The target is a bacterial phosphoglycolate phosphatase: MIKAVLFDFGGVIAEEGFREGLEAIARKNNLDATTFFFQVVDLINSTGYLTGKCGEQDFWESIRVATRVVGSDVNLRVEILSRFTIRLNMLKIVELIKSKGLTTGILSDQTNWLDEINNSHQFYQYFDYIFNSFKLGKSKSNPSLFTDVCEYLNLIPEEILFIDDNSYHILRANNVGYNTIYFTGYEDFISKLEAFLPLKESTG

The starting design is a 75-residue minibinder: MSSAERRKKILEALKEAIGIDDLTPSAPFFFKRFDDFLLENGFEGLFEDLSDEEFEEGLRLFAEFIRDFYNRALR

Folding the sequences together gives this model.
């Protein structure tokens, strides 16, 4: 029996702005967008920024050292964060799940940027838990993250439904014993969710 | 296998892994990144120096590594 539903953020709860923001930064600095994207992904991981081992200032400095990007931390961050938008139809589903007595949460590979996006869009209030790799010290690339989440929730893996648009994350969660939905779009998600949770009210 | 053939194979494998039609502007980055990957994973040379067999194994592992990184960026 499902007792908790955990959602990835980017590409599930939100239209992710990370790729578009990096493209904008690259264009403004006359950089190849694909190269810049992979340099950023490499550095967000290798500096430890993704898992809270360093802060945003150290991360942006590593970017400036590795590339010819110019700009303050704030200006560079705005190029990325201004491009995130919240999917209101998904928040309505989260509200419905919560109304049925289930625990709701975000399980995301993010940095302090998740807090910043919430400051602008106020979506945390829809969730009982916010699991952020930056605060947890582990990302979804580490299978033990999924075991740790079970301990935080005091649930067994089979009681959790996890939604993510990354097939590697889905595979890792499945291997631990989670129920999963690979997210490809709203309509497909709703159809699959019905198999775990009746969305229509019962008679009464 | 020639250096040119190896470079072509690298770009073809990466195009398949991440779905980007033209990696020519990014090629210098990926060639260097592949060499870094090989050293990090215990291979005994740069991609141009490996045997054909070691090259093919290294490339297979690298393409999967790149696919994972491309798909998991800040989700």
């Amino acid at each position: 029996m499902i007792k908790a539903v955990l959602f990835d953020f980017g590409g599930v709860i939100a239209e992710e702005g990370f790729r578009e923001g990096l493209e904008a930064i690259a264009r403004k600095n006359n950089l190849d967008a694909t190269t810049f994207f992979f340099q950023v992904v490499d550095l967000i991981n290798s500096t430890g920024y993704l898992t809270g081992k360093c802060g945003e200032q150290d991360f942006w400095e590593s970017i400036r050292v590795a590339t010819r990007v110019v700009g303050s931390d704030v200006n560079l961050r705005v190029e990325i964060l201004s491009r995130f938008t919240i999917r209101l139809n998904m928040l309505k589903i989260v509200e419905l799940i919560k109304s049925k007595g289930l625990t709701t949460g975000i399980l995301s590979d993010q940095t302090n940027w998740l807090d910043e996006i919430n400051n602008s869009h106020q979506f945390y209030q829809y969730f009982d838990y916010i699991f952020n790799s930056f605060k947890l010290g582990k990302s979804k690339s580490n299978p033990s993250l999924f075991t740790d989440v079970c301990e935080y929730l005091n649930l067994i893996p089979e009681e959790i439904l996890f939604i993510d648009d990354n097939s590697y994350h889905i595979l890792r969660a499945n291997n631990v014993g989670y129920n999963t939905i690979y997210f490809t779009g709203y309509e497909d998600f709703i159809s699959k969710l019905e198999a775990f949770l009746p969305l229509k009210e019962s008679t009464g | 296998m020639s250096s040119a053939e190896r470079r072509k194979k690298i770009l073809e494998a990466l195009k398949e892994a991440i779905g980007i039609d033209d990696l020519t502007p990014s090629a210098p980055f990926f060639f260097k990144r592949f060499d870094d990957f090989l050293l990090e994973n215990g291979f005994e040379g740069l991609f141009e120096d490996l045997s054909d067999e070691e090259f093919e194994e290294g490339l297979r592992l690298f393409a999967e590594f790149i696919r994972d990184f491309y798909n998991r960026a800040l989700r």

The site centres on a target helix that exposes Thr34, Phe37, Phe38 and Val41 beside the acidic Asp42. Binder Phe29, Phe30, Ile66, Phe69 and Tyr70 cover this largely nonpolar face, while binder Arg33 pairs with Asp42. In the binder's tail, Leu74 lies among target Phe18, Ile44 and Trp113, and Arg75 forms a salt bridge with target Asp165. All structures, and all effects of changes on binding, are computed rather than measured.

The first mutant, p.Asn71Trp, has higher predicted affinity and becomes the best design so far. Asn71 only grazes target Arg19, whereas the indole rests against Arg19, Phe37 and Phe38. The extra buried surface probably helps in this setting, although binder Tyr70 also gains a hydrogen bond to target Asp42.

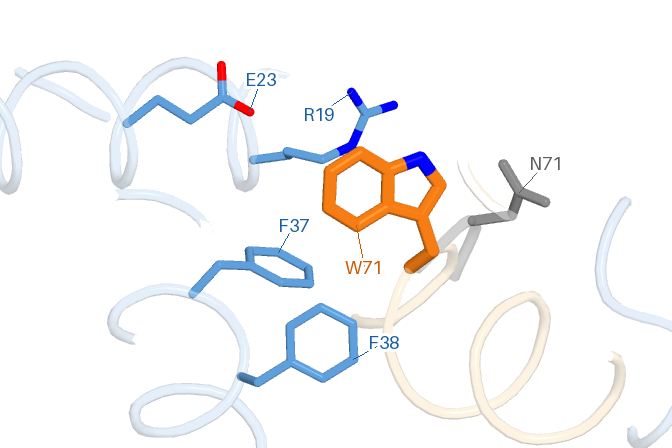
The p.Asn71Trp change, with the old side chain gray, the new one orange, and target Arg19, Glu23, Phe37 and Phe38 blue. Dashes in these pictures mark polar contacts in a single prediction; only those that persist from model to model count as bonds in the text.

Combining p.Phe30Lys and p.Trp71Lys makes predicted affinity far lower. The binder sits differently: Lys30 leaves target Thr34 and Phe38 for the acidic Asp8, Glu16 and Asp165, and Lys71 finds no lasting partner. Charged side chains seem poorly suited to the patch the two rings covered.

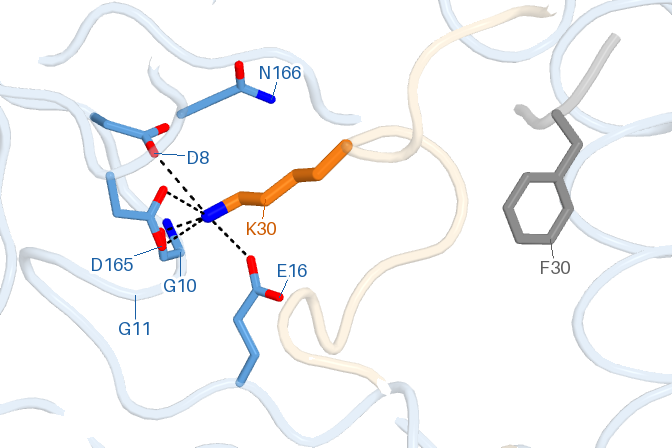
The p.Phe30Lys change with target Asp8, Glu16, Asp165 and Asn166.

With p.Ser26Ala, p.Trp71Asn and p.Leu74Ile, predicted affinity is lower. Ala26 keeps the serine's contacts, but position 71 trades target Arg19, Phe37 and Phe38 for Asn166 and Tyr168, and the β-branched Ile74 misses target Trp113. The effects cannot be separated.

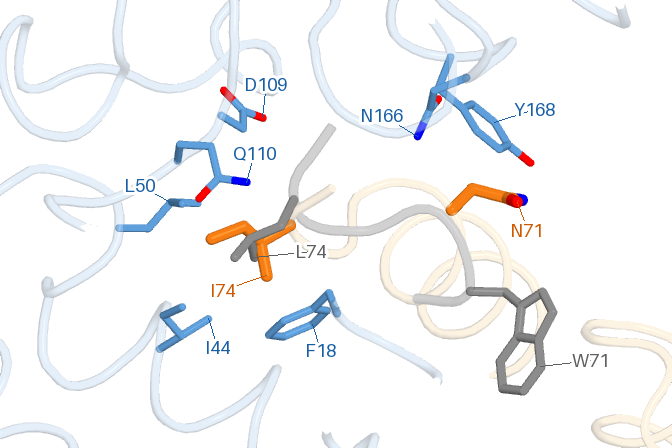
The p.Leu74Ile and p.Trp71Asn changes with target Phe18, Ile44, Asn166 and Tyr168.

Predicted affinity is also lower for p.Phe29Tyr, p.Trp71Asn and p.Leu74Gly together. The binder shifts, losing the indole's packing and the contacts of position 74. The new Tyr29 hydroxyl bonds to target Asp42, but binder Tyr70 loses its own bond to that residue.

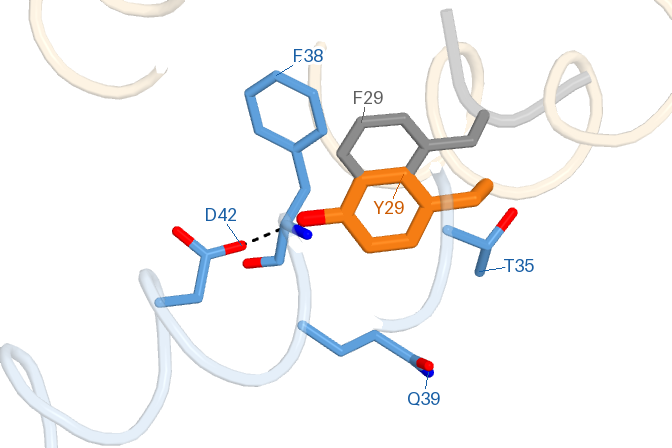
The p.Phe29Tyr change with target Thr35, Phe38, Gln39 and Asp42.

The mutant carrying p.Ser26Gln, p.Phe30Ser and p.Arg75His has far lower predicted affinity and cannot be placed reliably on the target. Serine is probably too small to cover target Phe38, and the shorter, mostly neutral histidine is unlikely to keep the salt bridge to target Asp165.

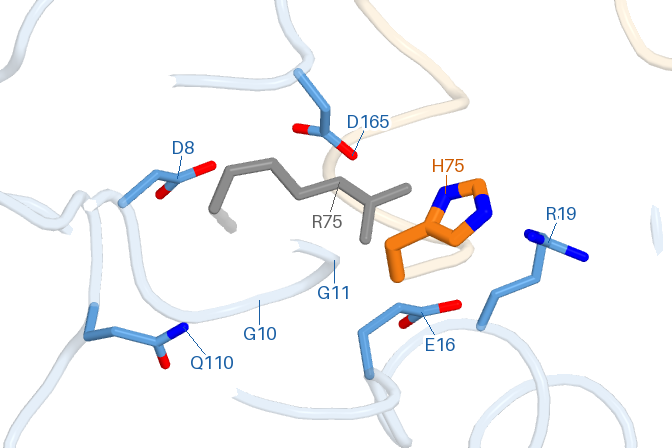
The p.Arg75His change, overlaid on the earlier pose, with target Asp8, Glu16 and Asp165.

Introducing p.Pro25Asn, p.Ser26Tyr and p.Tyr70Ile leaves predicted affinity much lower, with no dependable binding geometry. Isoleucine cannot reproduce the Tyr70 hydrogen bond to target Asp42, and the other changes may disturb the start of the binder's second helix, beside target Asp32 and Thr34.

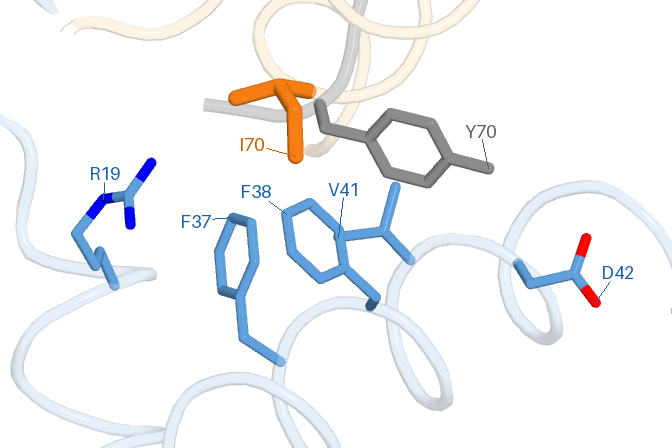
The p.Tyr70Ile change with target Phe37, Phe38, Val41 and Asp42.

For p.Ile20Leu with p.Arg67Ile, predicted affinity is far lower, and the binder's placement is uncertain. Beforehand, Ile20 touches target Thr34 and Arg67 merely brushes target Tyr182. Such modest contacts do not explain so large a loss.

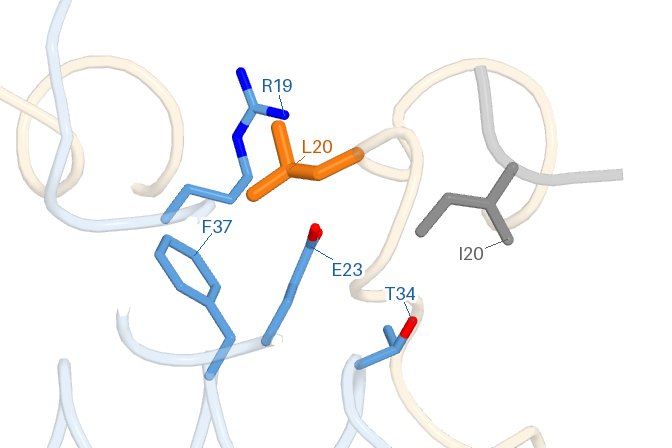
The p.Ile20Leu change, overlaid on the earlier pose, with target Arg19, Glu23, Thr34 and Phe37.

On its own, p.Leu74Ser leaves predicted affinity about the same and is not kept. Serine gives up the pocket of target Phe18, Ile44, Leu50 and Trp113, and the binder shifts, pulling Trp71 off its aromatic partners. New contacts, including a salt bridge from binder Asp68 to target Arg172, may compensate.

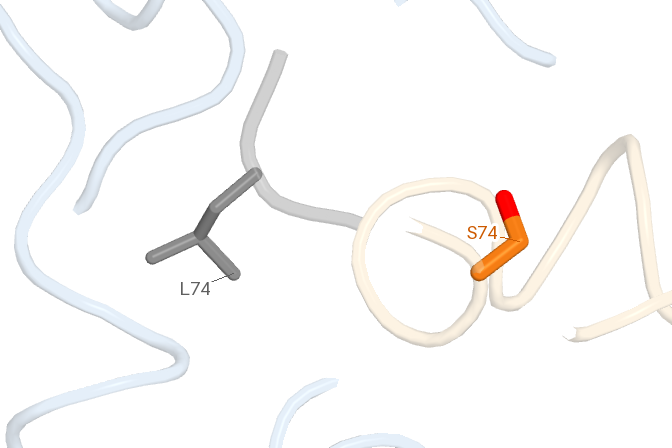
The p.Leu74Ser change, with no target residue near enough to be drawn.

Together, p.Phe29Tyr, p.Ile66Gly and p.Arg75Ile give far lower predicted affinity, and no well-defined complex emerges. Glycine removes a side chain from target Phe38 and may loosen the binder's third helix, while isoleucine offers target Asp165 no charge.

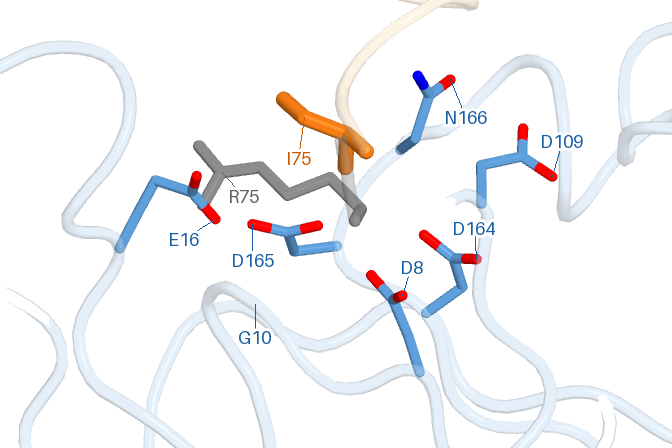
The p.Arg75Ile change with target Asp8, Glu16, Asp109 and Asp165.

Predicted affinity is again far lower with p.Phe30Asp and p.Ile66Thr, and the bound arrangement is unresolved. Both original side chains lie against target Phe38, whose ring is presumably a poor neighbour for a carboxylate and a hydroxyl.

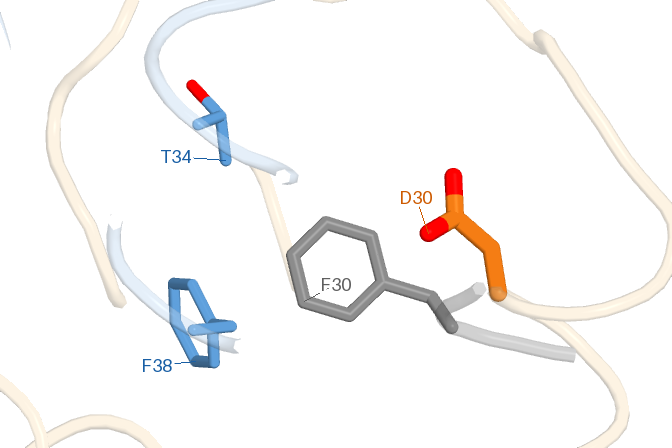
The p.Phe30Asp change, overlaid on the earlier pose, with target Thr34 and Phe38.

Combining p.Phe30Leu, p.Arg72Gly and p.Leu74Phe gives higher predicted affinity, and all three join Trp71 in the best design so far. Leu30 keeps a nonpolar contact with target Phe38. Gly72 replaces the arginine's hydrogen bonds to target Asp165 and Tyr182 with a backbone bond to Asn166. Phe74 fills the leucine's pocket and also presses against target Gln110 and Thr111. This mutant alone cannot show which change helps.

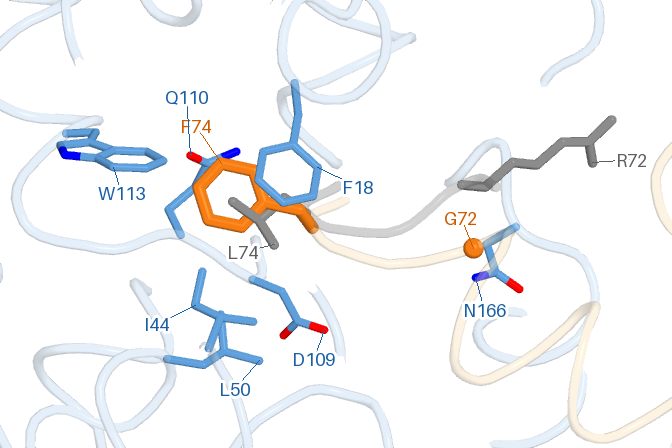
The p.Leu74Phe and p.Arg72Gly changes with target Phe18, Ile44, Trp113 and Asn166.

In this background, p.Phe69Gln results in lower predicted affinity. The phenyl ring lies against target Val41 and Asn45, which glutamine hardly reaches. A flexible polar side chain appears to cover this surface less well.

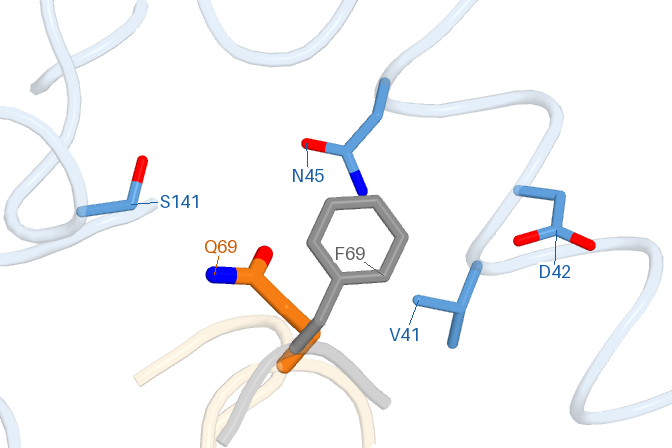
The p.Phe69Gln change with target Val41, Asp42, Asn45 and Ser141.

When p.Phe69Gln is paired with p.Phe74Leu, predicted affinity is likewise lower than for the best design so far. Leu74 keeps the phenylalanine's neighbours and adds backbone hydrogen bonds to target Asp109 and Gln110, so the missing ring at binder position 69 is the likelier cause.

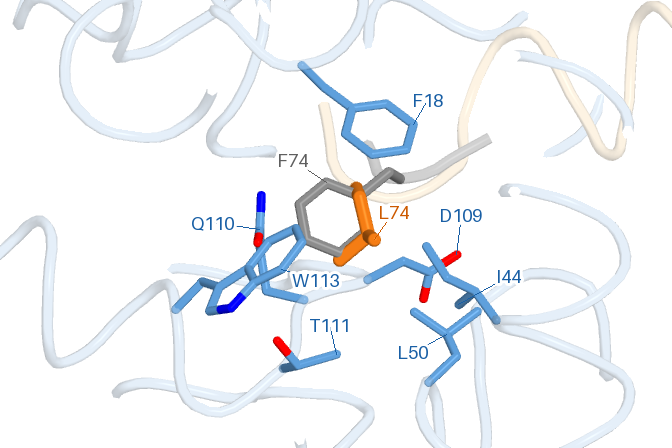
The p.Phe74Leu change with target Phe18, Ile44, Gln110 and Trp113.

With p.Trp71Asn and p.Phe74Leu, predicted affinity is higher, making this the best design so far. Asn71 gives up the indole's packing, while Leu74 stays in the pocket and bonds through its backbone to target Gln110. Elsewhere, binder Arg33 regains its salt bridge to target Asp42, and binder Ile66 returns to target Phe38. These adjustments may outweigh the lost tryptophan, whose value seems to depend on the surrounding sequence.

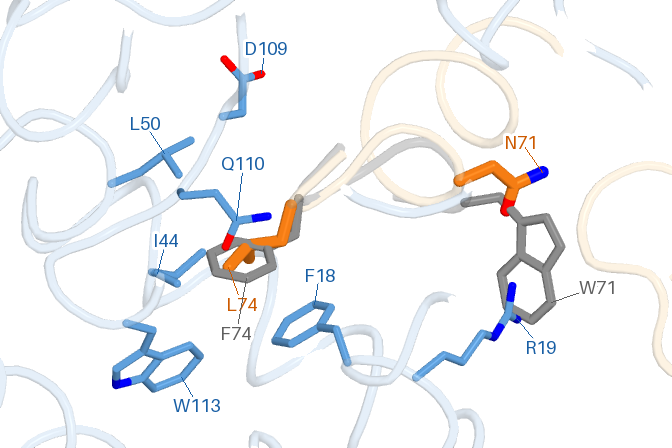
The p.Phe74Leu and p.Trp71Asn changes with target Phe18, Arg19, Ile44, Gln110 and Trp113.

Predicted affinity is essentially unchanged by p.Ile20Leu, which is not retained. Either isomer only skims target Thr34. This points to p.Arg67Ile as the harmful member of the earlier pair, although the background differs.

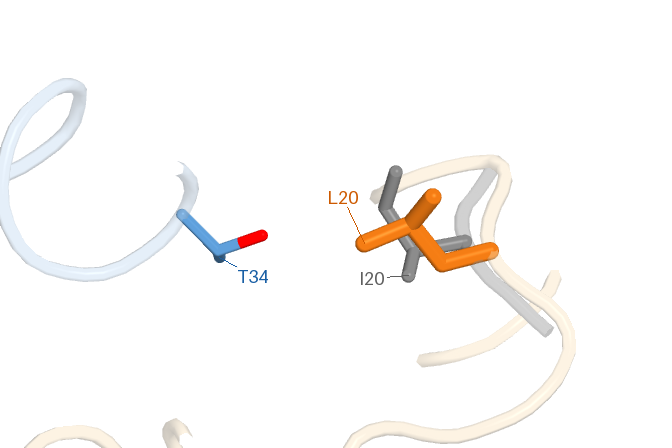
The p.Ile20Leu change with target Thr34.

The p.Arg33Met mutant has far lower predicted affinity. Methionine settles against target Phe38 but cannot pair with Asp42, and binder Phe69 comes away from target Val41 and Asn45. Nonpolar contact here appears to be no substitute for the salt bridge.

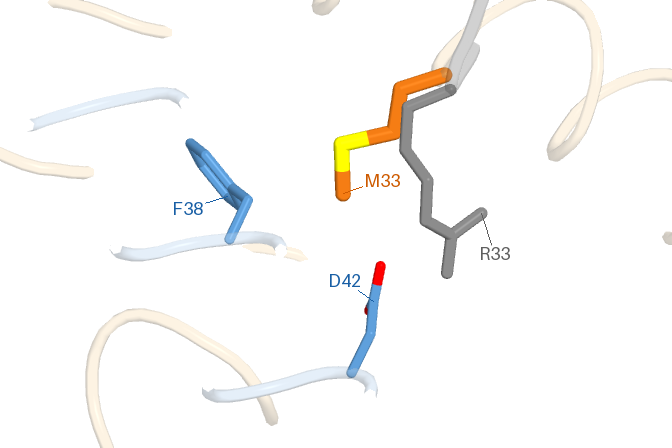
The p.Arg33Met change with target Phe38 and Asp42.

Making p.Asp36Ser and p.Tyr70Arg together sends predicted affinity much lower. Position 36 has no stable target partner in either form. Arg70 makes a backbone bond to target Arg19 but forfeits the tyrosine's packing against Phe37, Phe38 and Val41 and its hydrogen bond to Asp42, which probably explains most of the drop.

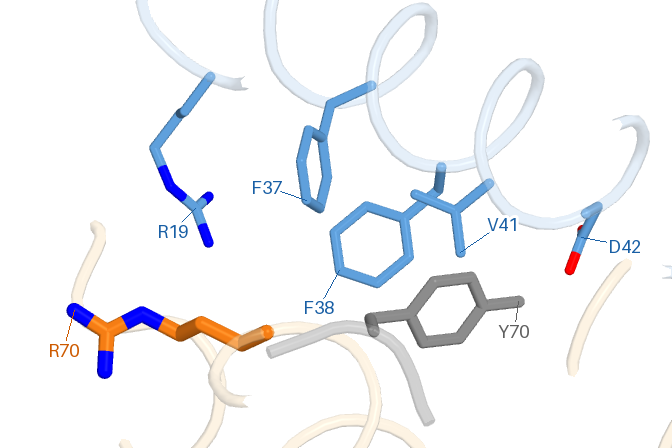
The p.Tyr70Arg change with target Arg19, Phe37, Phe38, Val41 and Asp42.

For p.Ser26Ala, p.Phe29Tyr and p.Phe69Met, predicted affinity is lower. Ala26 stays on target Thr34 and Tyr29 adds a hydrogen bond to target Asp42, but Met69 leaves target Val41 and Asn45 for Ser141. As with glutamine, losing the ring at position 69 is a plausible cause.

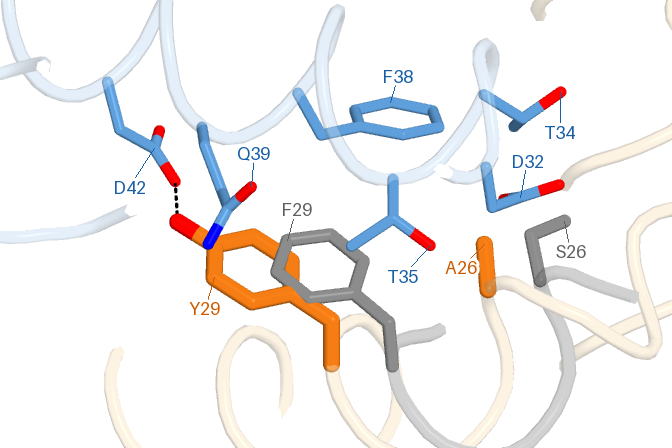
The p.Phe29Tyr and p.Ser26Ala changes with target Thr34, Thr35, Phe38 and Asp42.

The best design overall is the one produced by p.Trp71Asn with p.Phe74Leu: MSSAERRKKILEALKEAIGIDDLTPSAPFLFKRFDDFLLENGFEGLFEDLSDEEFEEGLRLFAEFIRDFYNGALR

It differs from the start only by p.Phe30Leu and p.Arg72Gly, yet its predicted affinity is far higher, and its interface is modelled with confidence. The two changes never appear apart, so neither can be credited alone.

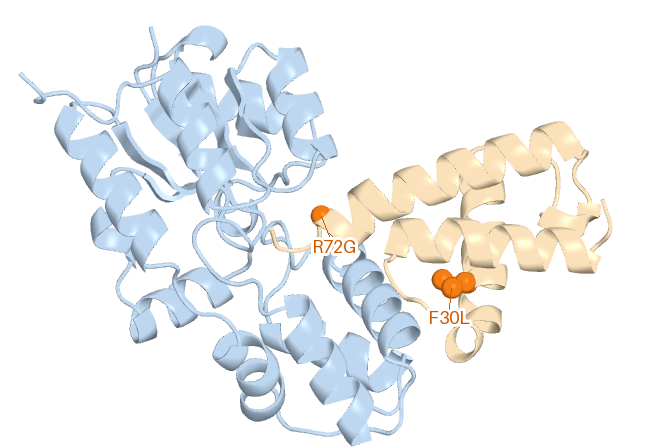
The final complex, with the target pale blue, the binder pale orange, and the changes p.Phe30Leu and p.Arg72Gly marked by orange spheres.

The predictions favor a binder that covers target Phe38 with nonpolar side chains, here Phe29, Leu30 and Ile66, and lays the Phe69 ring on target Val41 and Asn45. Target Asp42 is best served by a salt bridge from binder Arg33 and a hydrogen bond from binder Tyr70, whose ring also covers the nonpolar face. Near the binder's tail, they favor Gly72 in company with Leu30, and a positive Arg75 reaching target Asp165. Binder Arg67, beside target Tyr168, also seems worth keeping.

Binder positions 71 and 74 are more forgiving: tryptophan at 71 is optional, and although leucine at 74 suits the pocket by target Phe18 and Trp113, phenylalanine and even serine can be tolerated. The clearest things to avoid are removing the charge at 33 or the ring at 69. Mutants with several changes also argue, less directly, against polar or charged residues at 30, small or polar ones at 66, and replacing Tyr70 or Arg75.